An isoleucine flanked by glycines sits in a loop of Staphostatin B, a protease inhibitor from Staphylococcus aureus and the target of the antibody Fv examined here. Every structure and outcome that follows is computed, and none rests on a binding measurement.

Target sequence: MYQLQFINLVYDTTKLTHLEQTNINLFIGNWSNHQLQKSICIRHGDDTSHNQYHILFIDTAHQRIKFSSIDNEEIIYILDYDDTQHILMQTSSKQGIGTSRPIVYERLV

Starting antibody: VH: EVQLVQSGAEVKKPGESLKISCKGSGYIFTSYLIGWVRQMPGKGLEWMGIIDPSDSDTRYSPSFQGQVTISADKSITTAYLQWSSLKASDTAMYYCARGLFPNGWILGHWGQGTLVTVSS VL: DIVMTQTPLSSPVTLGQPASISCRSSQSHPDDDYIYLAYWLQQRPGQPPRLLIYENKYRISGVPDRFSGSGAGTDFTLKISRVEAEDVGVYYCMQLDGNVLTFGGGTKVEIK

Predicted complex (target, then binder):
């Protein structure tokens, strides 16, 4: 049985460049890791969404973003966009000592 | 553009007080931590401490605890480093730096530095 | 507290030749599933430090691609593929120990 995580990204589009917005859009969609039976659903959210996550950092040169849940800011999520239409997800603590090993997710249709 | 502009060079005598400043611009001041770093002449970098300007929560390196005071005034987007009684060994360059990430401790943007000279 | 040990202390290099700077953290391995992170600063003569590389390998915007970083366990490396005159300066590794920010002792890169 798949564990499904909903991620509704909340940010102010009027405060982002076009390149930053494009970078966030790379991650929007449904993604899965079949071996670990994990799925993530990443959407644009707003202040009325369930499962709200705030964007903390956008690195457009490396196609990567960091965000945290409004309900648990101690966990930092890191997404990297792979050239092969895969994304990588890692977690770290707020203190930034290290990261988990990356989990590769494949885009679902 | 993120900028940190520090106050000018200081020449002081031992026992005098001093407060140097670091004014941030080009970003939301209360969203990022400000750290202070000492560099003695010809030496490496030493982390002194860090402050969250939103609530003034301050953490000091054990080596600097009780030796300096770090503070911030968010209404004028300025952080401060101060001594109540300077020593000759306080002669150094002092840098302020802003966190790379919101709420992160890793120093990503650096001020130009303030040279403090303490001599008789 | 973490100690960051940098080698070499000084790296005189002929223009256009590579330079390699190593940093070792005294961190223990509390969890084999973690990737430890280091950061690299450049300080040109008479200038403030500048962040070059974050989280082992990601170049900060505006940093030339001749700079690259890597990490394995507690060993971290900064490489300059072809040293240019503007690369002269002191390079520092940096790591966060949860509550203390620690710098390496620095490596001076100079043209011979």
């Amino acid at each position: 049985m798949y564990q499904l995580q909903f991620i509704n990204l909340v940010y102010d589009t009027t405060k982002l460049t076009h390149l930053e917005q494009t970078n966030i859009n790379l991650f929007i969609g449904n993604w899965s890791n079949h071996q670990l039976q994990k799925s993530i659903c990443i959407r644009h959210g707003d202040d009325t969404s369930h499962n709200q996550y705030h964007i903390l950092f956008i690195d457009t040169a490396h196609q990567r973003i960091k965000f945290s849940s409004i309900d648990n800011e101690e966990i930092i999520y890191i997404l990297d966009y792979d050239d092969t239409q895969h994304i990588l997800m890692q977690t770290s603590s707020k203190q930034g000592i290290g990261t988990s090993r990356p989990i590769v997710y494949e885009r679902l249709v | 553009e993120v900028q940190l502009v520090q106050s000018g060079a200081e020449v002081k005598k031992p026992g005098e007080s001093l407060k140097i400043s670091c004014k941030g611009s080009g970003y939301i001041f209360t969203s990022y931590l400000i750290g202070w770093v000492r560099q003695m002449p010809g030496k490496g970098l030493e982390w002194m401490g860090i402050i969250d300007p939103s609530d003034s929560d301050t953490r000091y390196s054990p080596s600097f605890q009780g030796q300096v005071t770090i503070s911030a005034d968010k209404s004028i987007t300025t952080a401060y480093l101060q001594w109540s009684s300077l020593k000759a060994s306080d002669t150094a360059m002092y840098y302020c730096a802003r966190g790379l990430f919101p709420n992160g401790w890793i120093l990503g943007h650096w001020g130009q530095g303030t040279l403090v000279t303490v001599s008789s | 507290d973490i100690v960051m040990t940098q080698t070499p202390l000084s790296s005189p290099v002929t223009l256009g030749q590579p330079a390699s700077i190593s940093c070792r953290s005294s961190q223990s391995h509390p969890d084999d599933d973690y990737i430890y992170l280091a950061y690299w600063l450049q300080q040109r003569p008479g200038q403030p430090p500048r962040l070059l590389i974050y989280e082992n390998k990601y170049r900060i915007s505006g940093v030339p691609d001749r700079f690259s970083g890597s990490g394995a366990g507690t060993d971290f490396t900064l490489k300059i593929s072809r040293v240019e005159a503007e690369d002269v300066g002191v390079y520092y590794c940096m790591q966060l120990d949860g509550n203390v920010l620690t710098f390496g002792g620095g490596t001076k890169v100079e043209i011979k």

Residues are numbered sequentially along each chain, not by an antibody scheme. In the starting design, light-chain Ile35 and Leu37 of CDR-L1 pair backbone to backbone with target Thr99 and Ile97, the isoleucine of that loop. Light-chain Tyr54, Glu55 and Tyr58 gather around target Arg64, while heavy-chain Phe101 and Pro102 of CDR-H3 rest on the target strand bearing Leu56 and Phe57. This design is the first lead, and each mutant is made from and compared with the current lead.

Light-chain Asp32→Glu + Gly98→Asn + Asn99→Tyr is predicted to be tolerated, without displacing the lead. In CDR-L3, the new asparagine makes a backbone hydrogen bond with target Gln95, and the tyrosine leans on that glutamine while hydrogen bonding to target Glu74. The glutamate finds no lasting partner. Losses elsewhere, including the backbone bond from light-chain Asp33 to target Arg101, may cancel these gains.

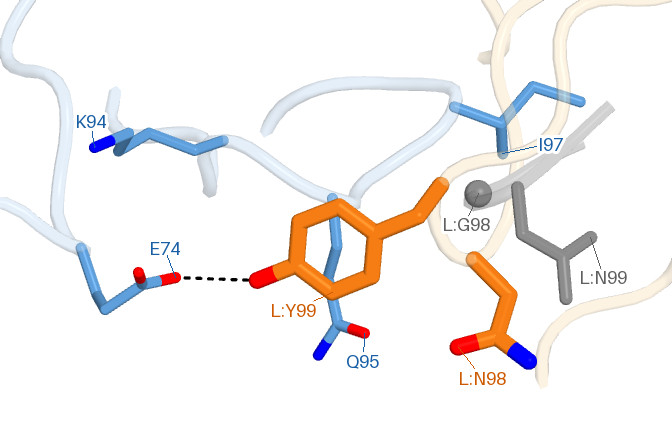
Light-chain Asn99→Tyr and Gly98→Asn near target Glu74 and Gln95, with old side chains gray, new ones orange and target residues blue. In every panel, a dashed line is a polar contact in that particular model; the discussion ignores those that don't recur across predictions.

Light-chain Tyr34→Ser + Ile35→Leu + Leu37→Gln is expected to be a far weaker binder. The small serine gives up the tyrosine's packing against target Gly98, and the glutamine loses the backbone bond to target Ile97, although the new leucine keeps the bond to target Thr99. A loosened hold of CDR-L1 on the target loop is a plausible cause, but no single mutation can be blamed.

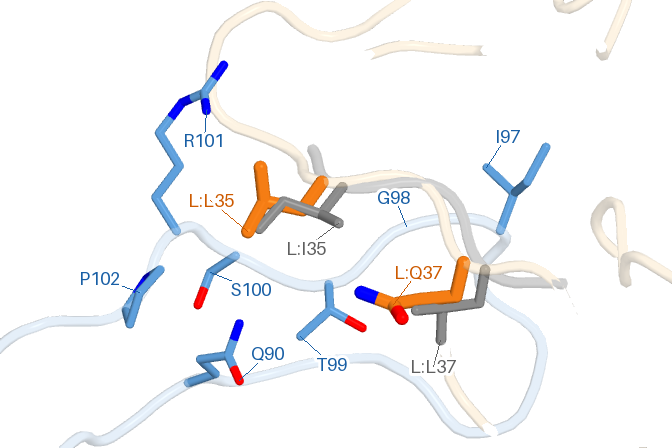
Light-chain Ile35→Leu and Leu37→Gln along target Ile97 to Pro102.

Heavy-chain Phe101→Asp with light-chain Ile35→Glu + Leu96→Ser + Gly98→Asn is much less likely to bind, by the model. The aspartate forms a salt bridge with target Lys66, and the glutamate does so with target Arg101. However, the phenylalanine's contact with target Phe57 disappears, as does the leucine's with target Gln95. Charged groups pay to shed water, so the new pairs may not compensate for the lost packing.

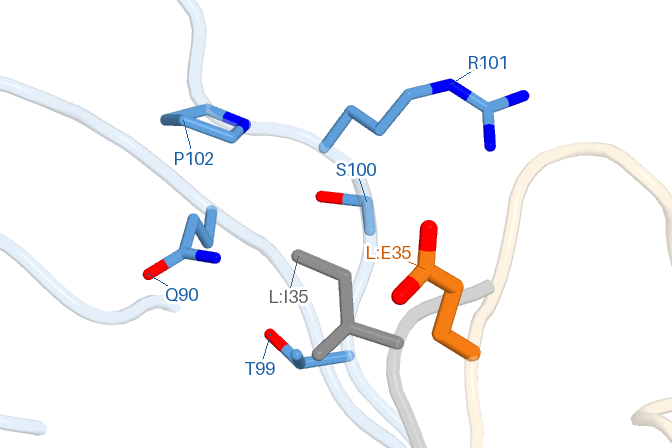
Light-chain Ile35→Glu beside target Thr99 and Arg101.

Heavy-chain Phe101→Glu with light-chain Tyr34→Ile + Asp97→Leu is predicted to be harmless, and the lead stands. Glutamate is a methylene longer than aspartate, which may explain how it both lies against target Phe57 and pairs with target Lys66. The isoleucine covers target Gly98 as the tyrosine does, and the leucine settles against target Ile97. Meanwhile, CDR-H3 lets go of target Leu56 and Lys94.

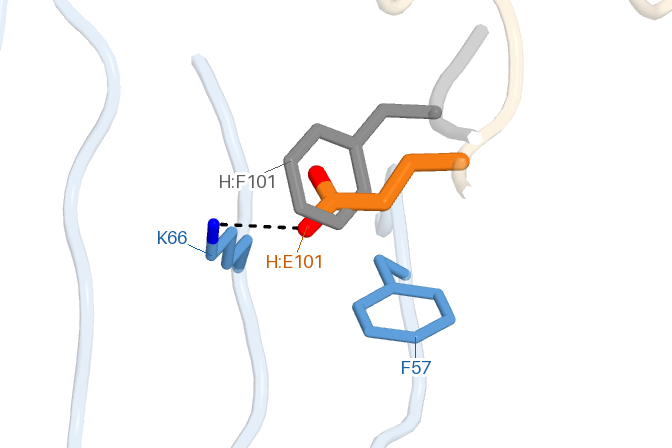
Heavy-chain Phe101→Glu with target Phe57 and Lys66.

Combining heavy-chain Phe101→Ile with light-chain Gln27→Leu + Ile35→Tyr + Tyr58→His is computed to be unfavorable. The isoleucine meets target Phe57 and Lys66, the leucine reaches target Ile97, the tyrosine touches target Pro102, and the histidine adds a hydrogen bond to target Arg64. The salt bridge from light-chain Asp33 to target Arg101 breaks, but with so much gained, the contacts do not clearly explain the result.

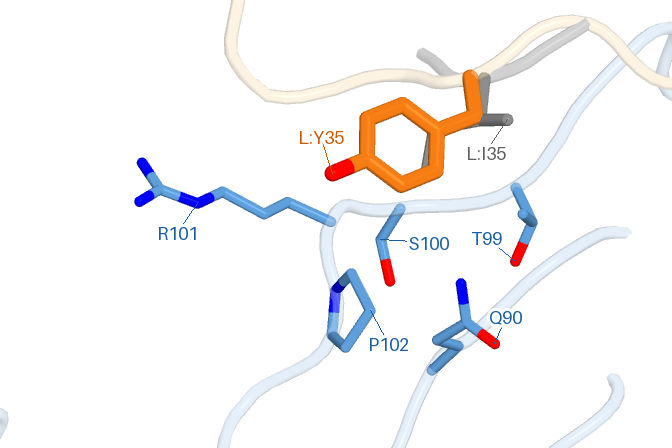
Light-chain Ile35→Tyr near target Thr99 and Pro102.

Heavy-chain Phe101→Glu with light-chain Ile35→Glu + Leu96→Ala is computed to be neutral and is not kept. The heavy-chain glutamate again combines packing on target Phe57 with a salt bridge to target Lys66. The light-chain glutamate retains the backbone bond to target Thr99, while the alanine falls short of target Gln95. Light-chain Asp33 loses its salt bridge here too, so that loss need not set a design back.

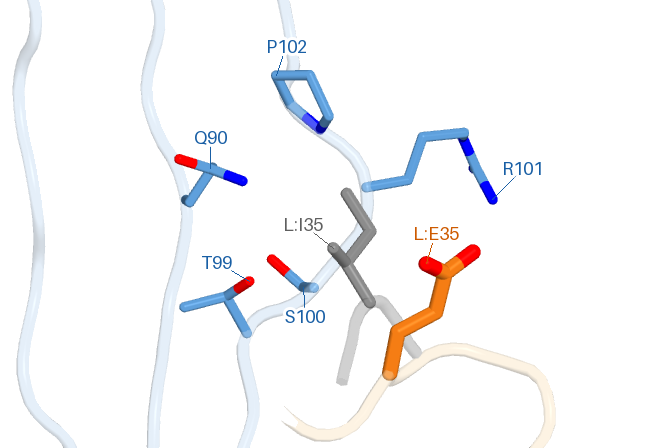
Light-chain Ile35→Glu alongside target Thr99 to Pro102.

Heavy-chain Phe101→Gln with light-chain Asp32→Gln + Glu55→Asn + Tyr58→His is predicted to be severely damaging. The antibody cannot be placed reliably on the target, so its new contacts are unknown. In the current lead, light-chain Glu55 of CDR-L2 forms salt bridges with target Arg64 and Lys66. Removing the charge opposite this basic patch is a reasonable suspect, though it is not tested alone.

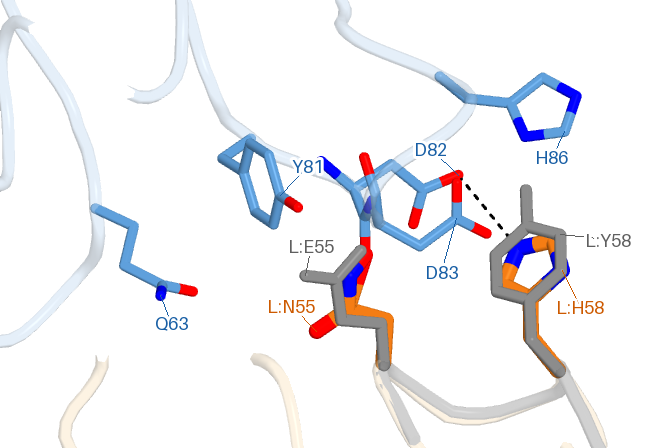
Light-chain Tyr58→His and Glu55→Asn, with the old binder overlaid on the new pose, near target Gln63, Tyr81 and Asp82.

Heavy-chain Pro102→Arg with light-chain Tyr34→Ile + Gly98→Asn is predicted to be advantageous and becomes the current lead. Proline has no amide hydrogen to donate, whereas the arginine makes a backbone hydrogen bond with target Leu56 and still packs against it. The asparagine bonds to the backbone of target Gln95, and the isoleucine stays over target Gly98. Light-chain Asp33 loses its bonds to target Arg101. Both light-chain mutations have appeared in neutral mutants, which points toward the proline replacement without proving it responsible.

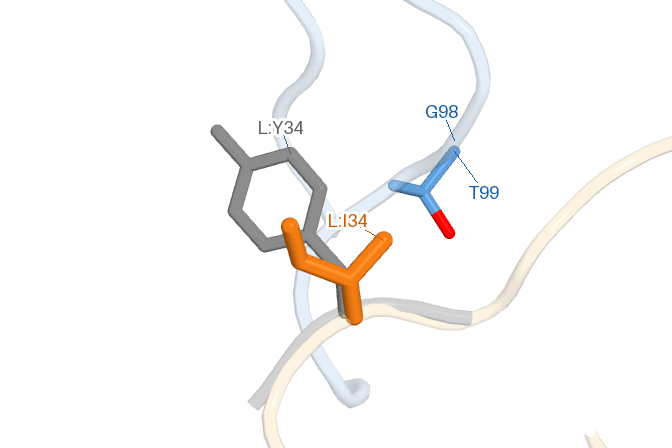
Light-chain Tyr34→Ile beside target Gly98 and Thr99.

With heavy-chain Arg102→Val, the antibody is expected to be a stronger binder, and this mutant takes over as lead. The backbone bond and packing with target Leu56 persist, so the contacts alone do not account for the gain. One inference is that a compact, β-branched side chain favors an extended backbone and suits a nonpolar neighbor better than a long, charged one.

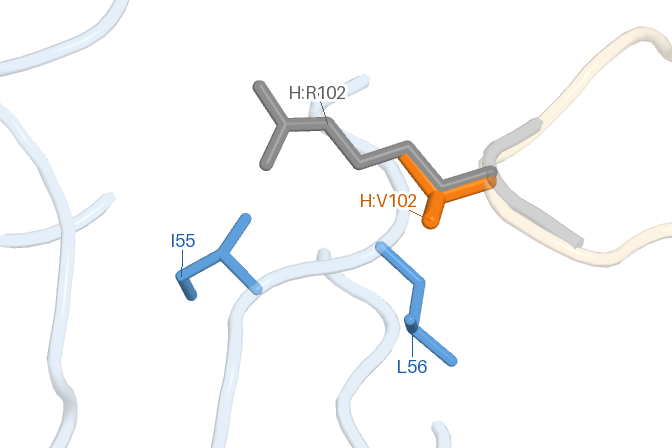
Heavy-chain Arg102→Val with target Ile55 and Leu56.

Heavy-chain Ile28→Thr is predicted to be harmless but is not carried forward. In CDR-H1, the isoleucine lies against target Lys15, which the smaller threonine only grazes. The backbone bond between light-chain Asn98 and target Gln95 also lapses. Neither contact appears decisive in this setting.

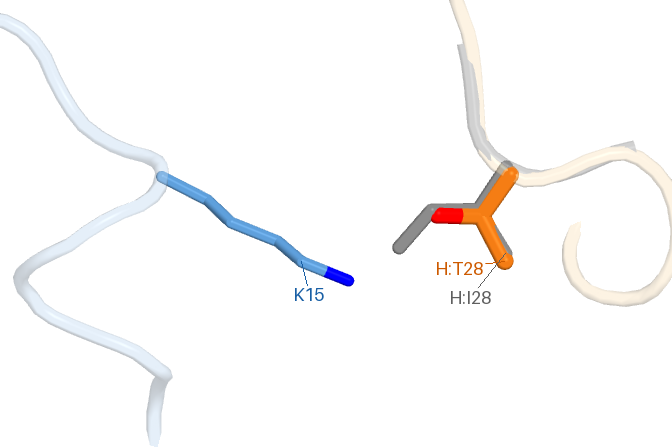
Heavy-chain Ile28→Thr next to target Lys15.

Heavy-chain Leu33→Trp + Val102→Ile with light-chain Asp32→Glu + Asn99→Tyr is more likely to bind, by the model, and all four mutations enter the lead. The tyrosine keeps the asparagine's packing on target Gln95 and adds a backbone bond to it. Heavy-chain Asn103 and Trp105 also gain hydrogen bonds to that glutamine, and light-chain Leu96 pairs with the backbone of target Ile97. The isoleucine and glutamate preserve existing bonds to target Leu56 and Arg101, while the new tryptophan has no stable target contact. The richer network around target Gln95 may underlie the gain, but the credit cannot be divided among the mutations.

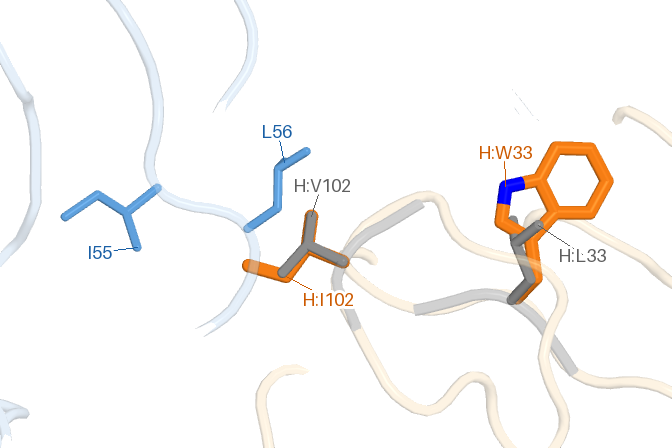
Heavy-chain Val102→Ile and Leu33→Trp, shown with target Ile55 and Leu56.

Heavy-chain Gly104→Asn with light-chain Asp33→Leu + Tyr58→Trp + Leu96→Arg is predicted to be harmful. In the current lead, light-chain Asp33 again has its salt bridge to target Arg101, which leucine cannot make. The arginine bonds to the backbone of target Lys94 and Gly96 in place of the old contacts with target Gln95 and Ile97, and CDR-H3 loses its hydrogen bonds to that glutamine. The tryptophan keeps the tyrosine's contacts with target His62 and Arg64, so disruption along the target loop seems the likelier cause.

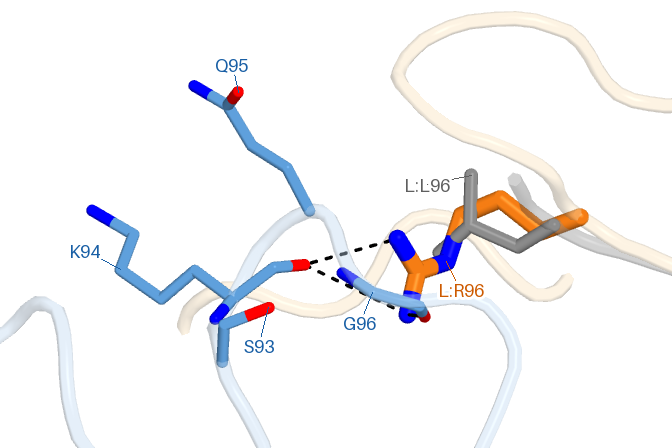
Light-chain Leu96→Arg beside target Ser93 to Gly96.

On its own, light-chain Leu96→Thr is predicted to be tolerated, leaving the lead unchanged. The threonine loses the packing on target Gln95 and the backbone bond to target Ile97. CDR-H3 also rearranges: heavy-chain Ile102 gives up its bond to target Leu56 and takes over target Phe57 and Lys66 from heavy-chain Phe101. This repacking may offset the losses.

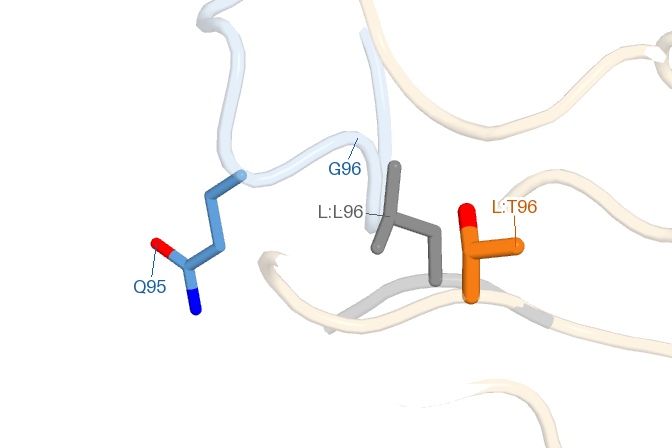
Light-chain Leu96→Thr near target Gln95 and Gly96.

Light-chain Ile35→Leu is computed to make little difference, so isoleucine stays. The backbone bond to target Thr99 survives and the leucine adds contact with target Arg101, while light-chain Tyr99 loses its backbone bond to target Gln95. A position that works through its main chain can plausibly accept either of these similar side chains.

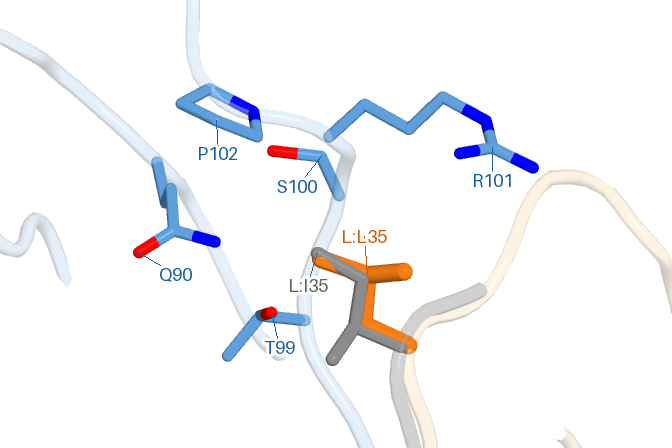
Light-chain Ile35→Leu with target Thr99 and Arg101.

At the same position, light-chain Ile35→Tyr is computed to be slightly unfavorable. The bond to target Thr99 holds and the ring lies against target Arg101 and Pro102, but light-chain Glu32 loses its hydrogen bond to that arginine. The bulkier side chain may nudge CDR-L1 enough to cost more than its packing returns.

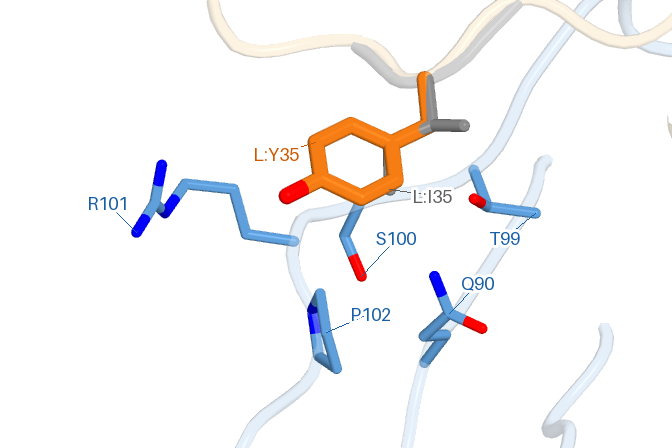
Light-chain Ile35→Tyr beside target Arg101 and Pro102.

Light-chain Gln95→Met leaves the antibody about as likely to bind, by the model, and is not adopted. Both side chains rest against target Ile97, and light-chain Leu37 picks up contact with target Thr99. Glutamine and methionine have similar lengths, which suggests that reach matters more than polarity here.

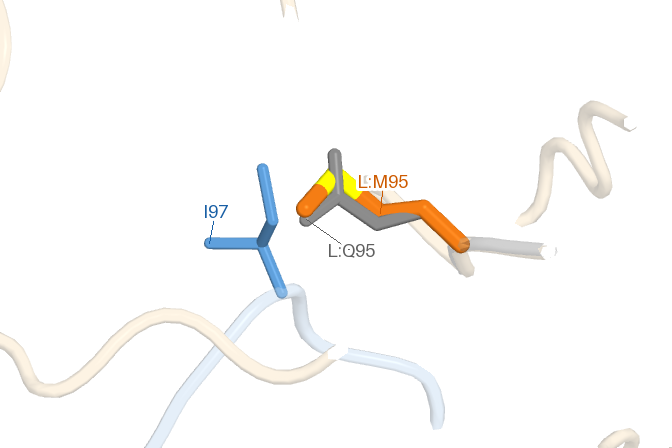
Light-chain Gln95→Met next to target Ile97.

Heavy-chain Ile102→Pro with light-chain Leu96→Ala + Asp97→Phe is expected to be a weaker binder. The proline still touches target Leu56 but loses the backbone bond. The alanine forfeits the leucine's hold on target Gln95 and Ile97, while the phenylalanine meets target Ile97 just as the aspartate does. Heavy-chain Trp105 and light-chain Asn98 also lose hydrogen bonds to target Gln95. The result fits a cost for proline at this position, though the other mutations may contribute.

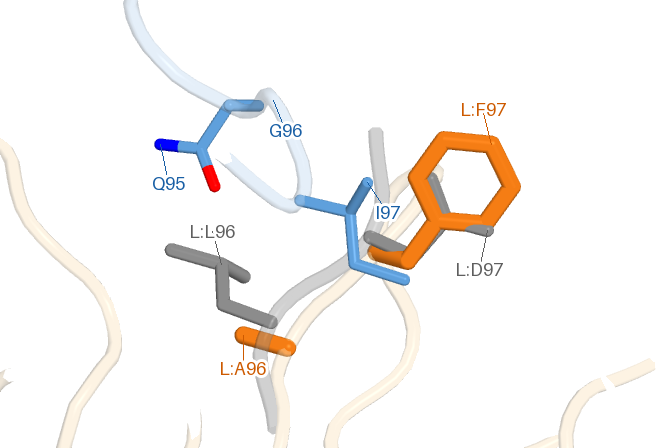
Light-chain Leu96→Ala and Asp97→Phe with target Gln95, Gly96 and Ile97.

The best design of the series differs from the start by heavy-chain Leu33→Trp + Pro102→Ile and light-chain Asp32→Glu + Tyr34→Ile + Gly98→Asn + Asn99→Tyr. It is expected to be a far stronger binder than the starting antibody, and its interface is modelled with confidence.

Its sequence: VH: EVQLVQSGAEVKKPGESLKISCKGSGYIFTSYWIGWVRQMPGKGLEWMGIIDPSDSDTRYSPSFQGQVTISADKSITTAYLQWSSLKASDTAMYYCARGLFINGWILGHWGQGTLVTVSS VL: DIVMTQTPLSSPVTLGQPASISCRSSQSHPDEDIIYLAYWLQQRPGQPPRLLIYENKYRISGVPDRFSGSGAGTDFTLKISRVEAEDVGVYYCMQLDNYVLTFGGGTKVEIK

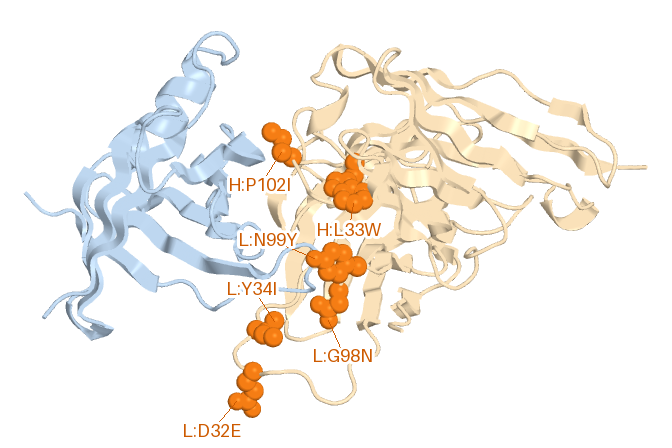
The whole final complex, with the target pale blue, the antibody pale orange and side chains that differ from the start as orange spheres.

Against this target, the predictions favor backbone pairing supported by close packing. Light-chain positions 35 and 37 pair with target Thr99 and Ile97, and aliphatic side chains suit them: isoleucine or leucine at 35 and leucine at 37, with isoleucine or tyrosine at light-chain 34 covering target Gly98. Light-chain Asn98 and Tyr99 join heavy-chain Asn103 and Trp105 around target Gln95, an arrangement favored as a group. Beside target Leu56, heavy-chain position 102 does best with a nonpolar, β-branched residue that has a free backbone amide, such as valine or isoleucine.

At the basic patch of target Arg64 and Lys66, the predictions favor keeping acidic light-chain Glu55 and aromatic light-chain Tyr54 and Tyr58. Heavy-chain position 101 can cover target Phe57 with phenylalanine or, in the combinations tried, glutamate. Tyrosine at light-chain 35 carries a small predicted cost. Other choices to avoid, judged only from combined mutations, are proline at heavy-chain 102, aspartate at heavy-chain 101, polar replacements at light-chain 34 and 37, arginine at light-chain 96 and loss of the charge at light-chain 55. Added salt bridges or bulk are not in themselves enough to improve predicted binding.